# Mutating a minibinder against a cytokinin phosphoribohydrolase

The binder covered an exposed strand, a neighbouring helix and the surrounding loops of cytokinin riboside 5'-monophosphate phosphoribohydrolase from Alphaproteobacteria. This surface offered a mixture of backbone groups, hydrophobic side chains and charges. Every complex described here was modelled, so both structures and binding outcomes are predictions rather than measurements.

Target sequence: MAKIWSIGVFCGSASGVSPAYAANARKVGDAIARKGARLVYGGGDVGLMAASAMAALDAGGPVLGVIPEFMISREGLLENAETRIVTTMSSRKNILIAESDGFLILPGGVGTLEEIFDVLSRNRLGLQKKPVAFLNVDGFWDPLFKLMRKTEDEGFTPQGFSDGVLVESDPETAVRHLMEALDRGDGEFTAGEKVSF

Starting binder, 78 residues: NRPLKELEISKDIIQKILNGFMSLVDIDKIQSEKELYDLAEKFLLENYGDDYDDDQIDFLTRILGVFVMYILRKRAEQ

At the start, binder residues Leu7 to Lys11 ran alongside target residues Thr83 to Thr87, while the binder's third helix lay across target Glu69, Ile72, Leu77 and Ile85. Each design carried one mutation on the baseline, meaning the best design up to that point.

## Tryptophan in place of Lys11

Tryptophan in place of Lys11 was predicted to weaken binding. The lysine, in the binder's first helix, had hydrogen-bonded to the backbone of target Leu78, Glu79 and Ala81 and paired its own backbone with Thr83. The mutant could not be placed reliably on the target. A rigid indole probably could not substitute for a flexible amine reaching several loop carbonyls.

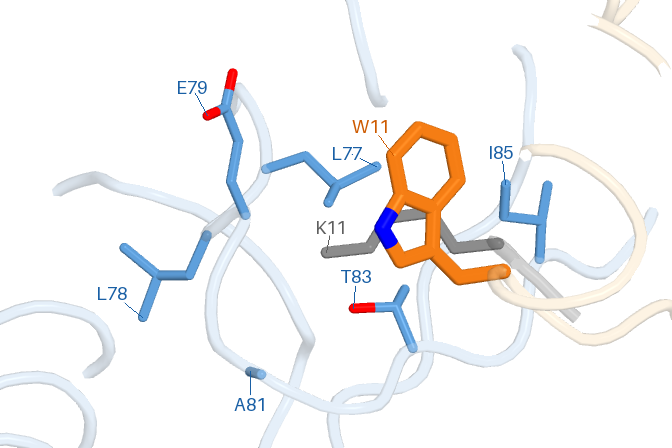
Tryptophan (orange) in place of binder Lys11 (gray), with target residues including Leu78, Glu79, Ala81 and Thr83 in blue. Dashes in these pictures mark polar contacts in a single prediction; a bond that most other predictions lack is treated as absent in the text.

## Leucine in place of Ile9

With leucine in place of Ile9, the modelled interface deteriorated. This binder strand residue had made a backbone hydrogen bond with target Ile85, and the mutant had no dependable binding arrangement. Leucine offers the same backbone groups, so the cause may have been its shape or its lower preference for strands.

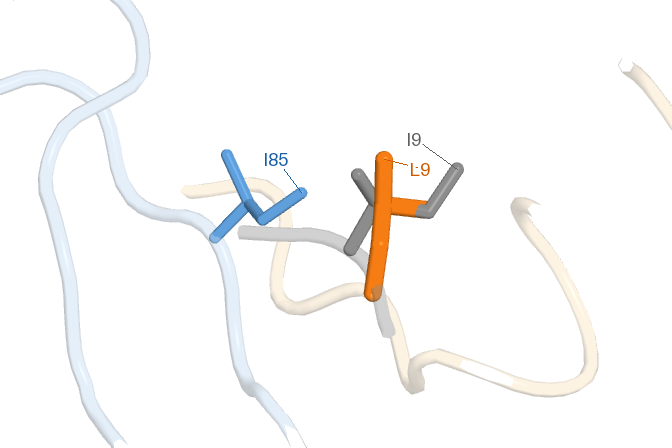
Leucine in place of binder Ile9, beside target Ile85.

## Phenylalanine in place of Lys11

Phenylalanine in place of Lys11 was predicted to be damaging. The model settled on no trustworthy position for the binder. Phenylalanine's ring cannot donate the hydrogen bonds that lysine had made to the target loop, which plausibly explained the result.

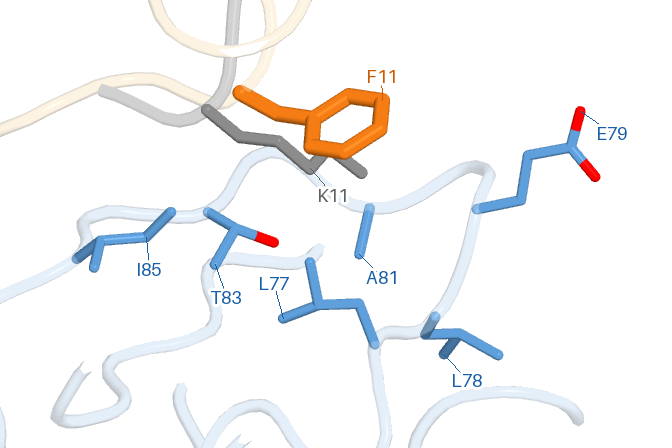
Phenylalanine in place of binder Lys11, overlaid on the earlier design's pose near target Leu78, Glu79, Ala81 and Thr83.

## Glutamine in place of Val66

Glutamine in place of Val66 made the modelled interaction stronger and was carried forward. From the third helix, valine had contacted only target Ile72. Glutamine lay against Glu69, Phe70, Ile72 and Ser73, hydrogen-bonding to both the backbone and side chain of Ser73. Its longer reach and amide tip appeared to suit this partly polar surface.

Elsewhere, binder Ile14 met target Ile85, and binder Tyr70 met Ser73 and Gly76. Binder Lys5 lost its bond to target Thr87, and binder Phe67 its contact with Ile85.

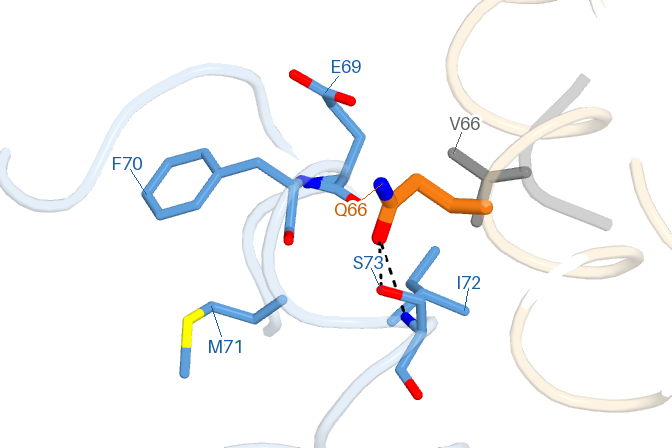
Glutamine in place of binder Val66, with target Glu69 to Ser73.

## Glutamine in place of Glu6

Glutamine in place of Glu6 was predicted to be tolerated, with no clear gain, so the baseline kept glutamate. This binder loop position exchanged a hydrogen bond to target Ser91 for simple packing, while the backbone of binder Lys5 regained its bond to target Thr87. The changes may have offset each other.

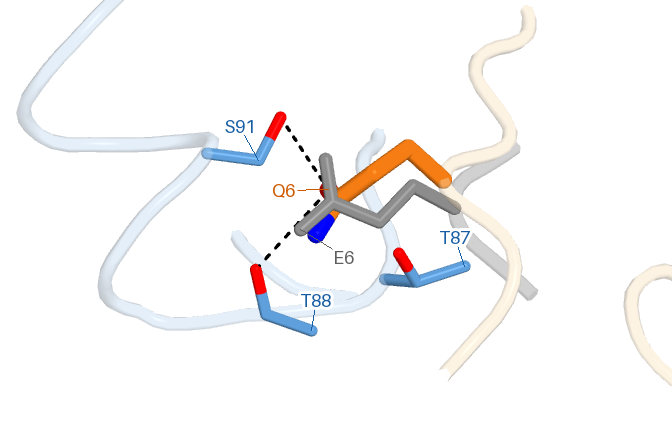
Glutamine in place of binder Glu6, near target Thr87, Thr88 and Ser91.

## Serine in place of Leu7

The modelled interaction got weaker with serine in place of Leu7. The leucine's backbone, in the loop before the binder strand, had hydrogen-bonded to target Thr87, whereas serine only grazed Arg84, Ile85 and Val86. Binder Leu4, Glu8 and Ile9 also lost contacts, including the backbone pairing with target Ile85. Leucine may therefore have helped hold the whole segment in position.

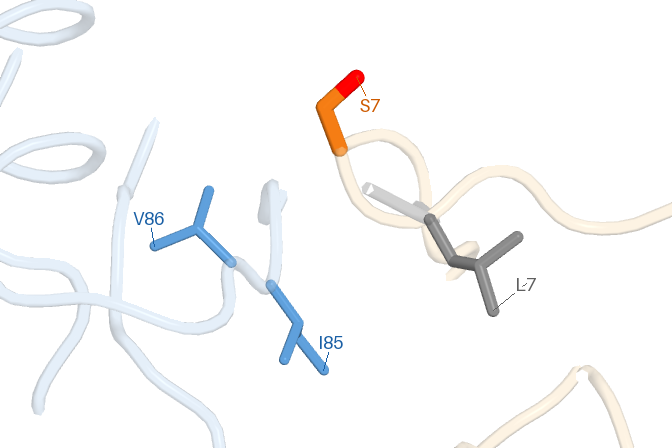
Serine in place of binder Leu7 near target Ile85 and Val86, with the old binder overlaid on the new pose.

## Leucine in place of Gln66

Leucine in place of Gln66 was predicted to weaken binding greatly. Glutamine had fitted against the target helix, but the mutant yielded no reliable complex. Neither leucine nor the original valine has a side chain able to hydrogen-bond to target Ser73, suggesting that the amide mattered more than size alone.

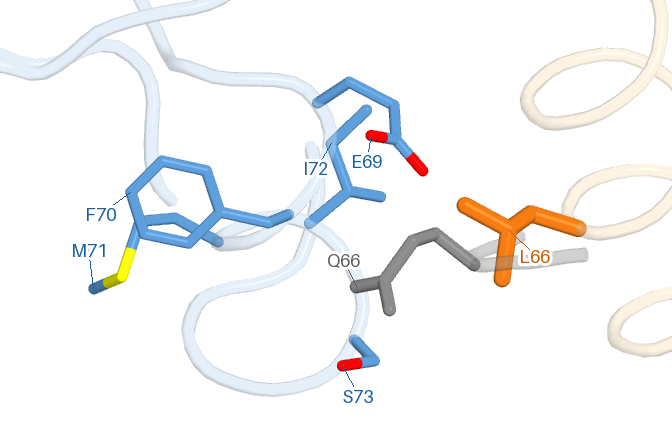
Leucine in place of binder Gln66, with target Glu69 to Ser73.

## Methionine in place of Phe67

With methionine in place of Phe67, the modelled interface improved greatly, and this design became the baseline. The third-helix phenylalanine had rested against target Ile72 and Leu77, which methionine only brushed. Binder Tyr70 gained contact with target Glu75, while binder Ile14 and Gln66 lost their packing against Ile85 and Glu69, respectively. These contacts did not explain so large a gain, although a slimmer, flexible side chain may have let the helix settle better.

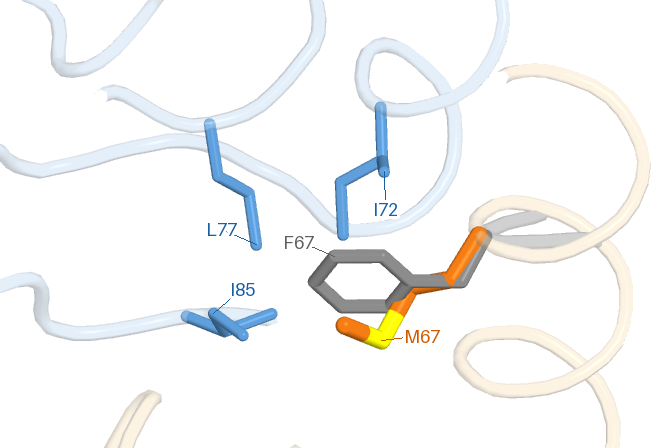
Methionine in place of binder Phe67, near target Ile72, Leu77 and Ile85.

## Serine in place of Lys11

Serine in place of Lys11 weakened the modelled interaction. In this baseline, lysine had lain against target Leu77 and Thr83 and bonded to the backbone of Glu79, Ala81 and Thr83. Serine instead contacted Glu79 and Asn80, bonding to the latter's backbone. Binder Leu7 also switched its backbone partner from target Thr87 to Ile85. Serine was perhaps too short to secure the loop with the strands in their original alignment.

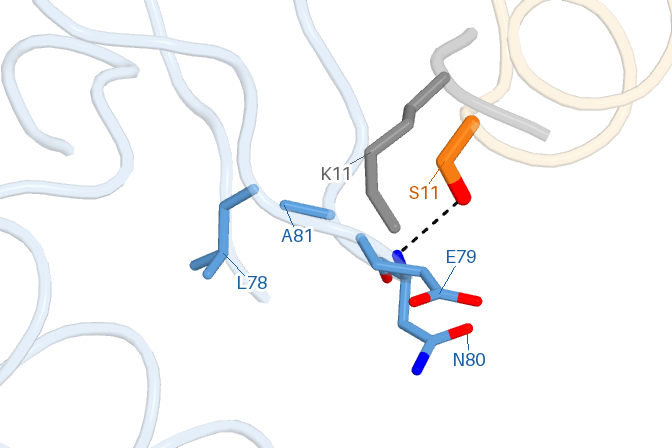
Serine in place of binder Lys11 near target Leu78 to Ala81, with the old binder overlaid on the new pose.

## Glutamine in place of Met67

Glutamine in place of Met67 was predicted to be damaging. Both side chains made only marginal contact with target Ile72 and Leu77, and binder Ile14 regained contact with Ile85, so the contacts offered little explanation. Shielding a polar amide from water beside two hydrophobic residues may have been costly.

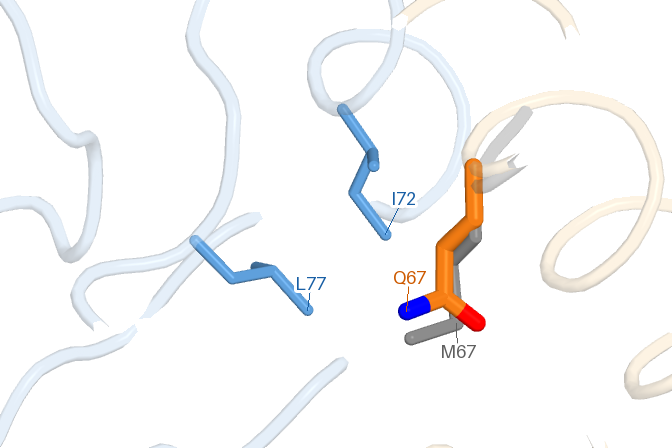
Glutamine in place of binder Met67, beside target Ile72 and Leu77.

## Leucine in place of Arg73

The modelled interface deteriorated sharply with leucine in place of binder Arg73. From the third helix, arginine had hydrogen-bonded to the backbone of target Ser73 and Arg74, whereas leucine scarcely reached Ser73. Binder Met67 gained contact with target Leu77, and binder Leu4 lost Thr88. Carbonyls near the end of a helix suit a long, positively charged donor, which was probably what the mutant lacked.

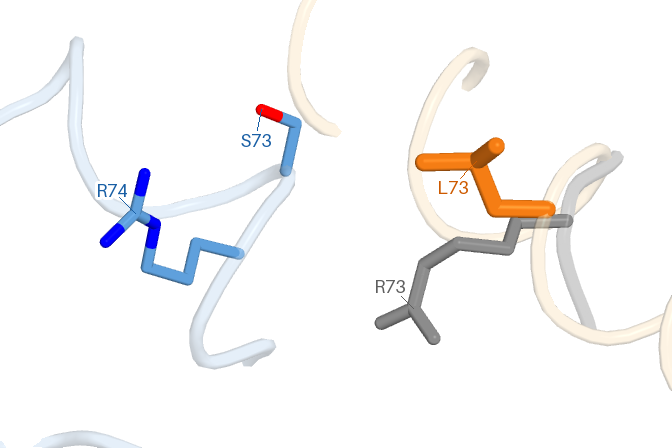
Leucine in place of binder Arg73, beside target Ser73 and Arg74.

## Valine in place of Ile63

Valine in place of Ile63 was predicted to be advantageous and joined the baseline. Both residues packed from the third helix against target Glu69 and Ile85, and binder Gln66 lost a hydrogen bond to the backbone of target Ile72. The contacts thus left the gain unexplained, though removing one carbon may have eased a tight fit.

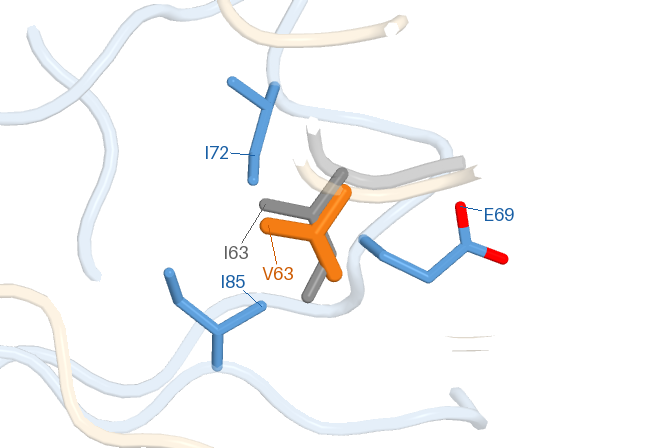
Valine in place of binder Ile63, near target Glu69, Ile72 and Ile85.

## Leucine in place of Val63

Leucine in place of Val63 made the modelled interaction much weaker. Its partners were still target Glu69 and Ile85, so no lost contact accounted for this. Since valine outranked both larger residues, the space probably favored a compact side chain.

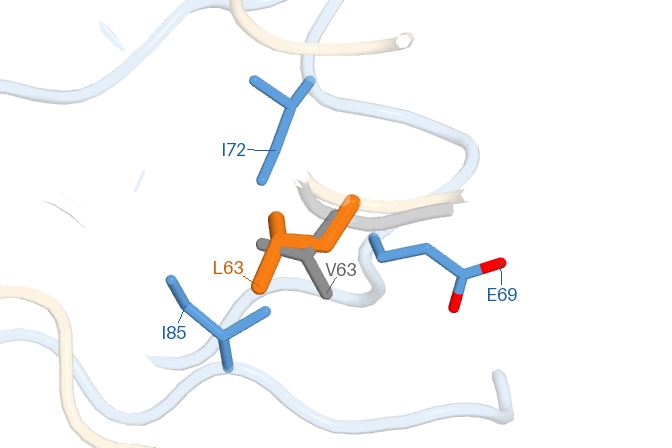
Leucine in place of binder Val63, near target Glu69, Ile72 and Ile85.

## Glutamate in place of Ile14

Glutamate in place of Ile14 was predicted to be highly damaging. The first-helix isoleucine had only skimmed target Ile85, and glutamate lightly touched Leu77 and Ile85. Although binder Met67 and Tyr70 gained contacts, binder Leu7 lost its bonds to target Thr87, and binder Glu8 left Val86. A charge beside this hydrophobic patch may have displaced the nearby strand.

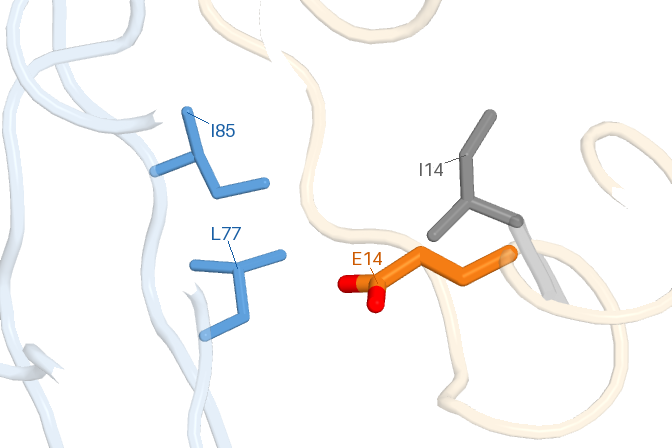
Glutamate in place of binder Ile14 near target Leu77 and Ile85, with the old binder overlaid on the new pose.

## Leucine in place of Glu8

With leucine in place of Glu8, the modelled interface deteriorated markedly. The strand glutamate had lain against target Arg84 and Val86, forming a salt bridge with the arginine. Leucine contacted Glu82 and Arg84, while binder Glu6 took over the salt bridge and binder Lys5 replaced Leu7 opposite target Thr87. The segment apparently slid, bringing another acid to the arginine.

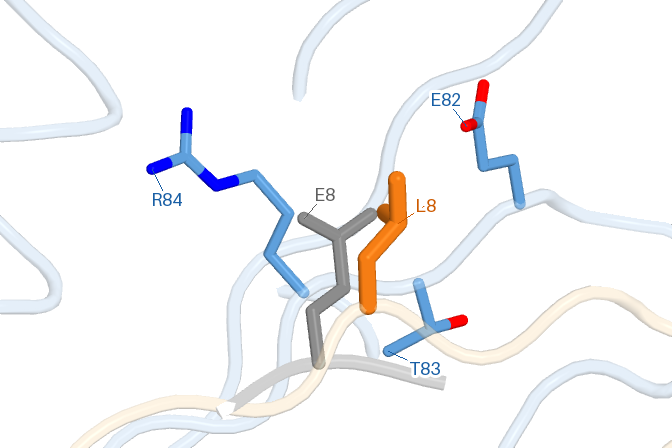
Leucine in place of binder Glu8 near target Glu82, Thr83 and Arg84, with the old binder overlaid on the new pose.

## Tyrosine in place of Glu8

Tyrosine in place of Glu8 was predicted to weaken binding severely. It kept contact with target Val86 but lost Arg84, and binder Leu4 and Leu7 lost their hold on target Thr87. Both uncharged replacements disturbed the backbone pairing, suggesting that the salt bridge helped align it.

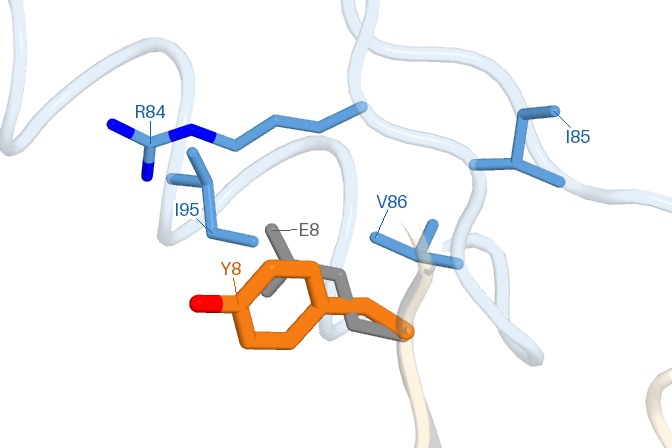
Tyrosine in place of binder Glu8, near target Arg84, Ile85, Val86 and Ile95.

## Valine at 63, glutamine at 66 and methionine at 67

The best design combined valine in place of Ile63, glutamine in place of Val66 and methionine in place of Phe67. Its interface was modelled with confidence, and its predicted binding was far better than the starting binder's.

Final sequence: NRPLKELEISKDIIQKILNGFMSLVDIDKIQSEKELYDLAEKFLLENYGDDYDDDQIDFLTRVLGQMVMYILRKRAEQ

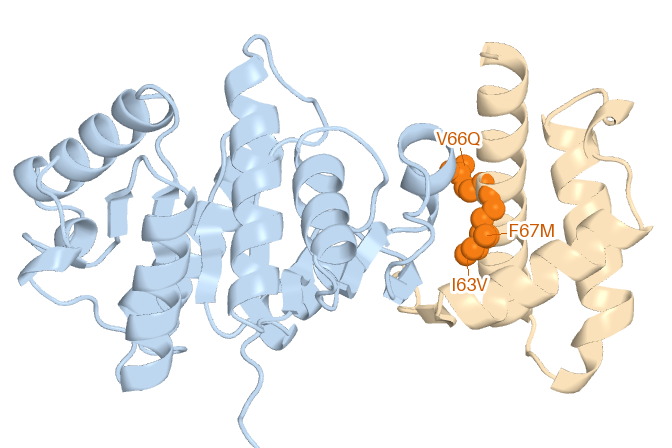
The final complex, with the target pale blue, the binder pale orange and side chains that differ from the start as orange spheres.

## What this target wants from a binder

Along the target strand, the predictions favored backbone pairing of binder Leu7, Ile9 and Lys11 with target Thr87, Ile85 and Thr83. They preferred leucine at binder position 7, an acid at 8 facing target Arg84, isoleucine at 9, and lysine at 11 to reach the loop carbonyls.

On the third helix, they favored compact valine at 63, an amide at 66 for target Ser73, flexible, nonpolar methionine at 67, and arginine at 73 for the target backbone. Binder Phe59 and Tyr70 supplied packing and Arg62 formed a salt bridge with target Glu69, but these were never varied.

The predictions argued against aromatics or serine at 11, serine at 7, hydrophobic replacements at 8, glutamate at 14, glutamine at 67, and leucine at 9, 63, 66 or 73. Overall, they favored precise polar contacts around modestly sized hydrophobic side chains.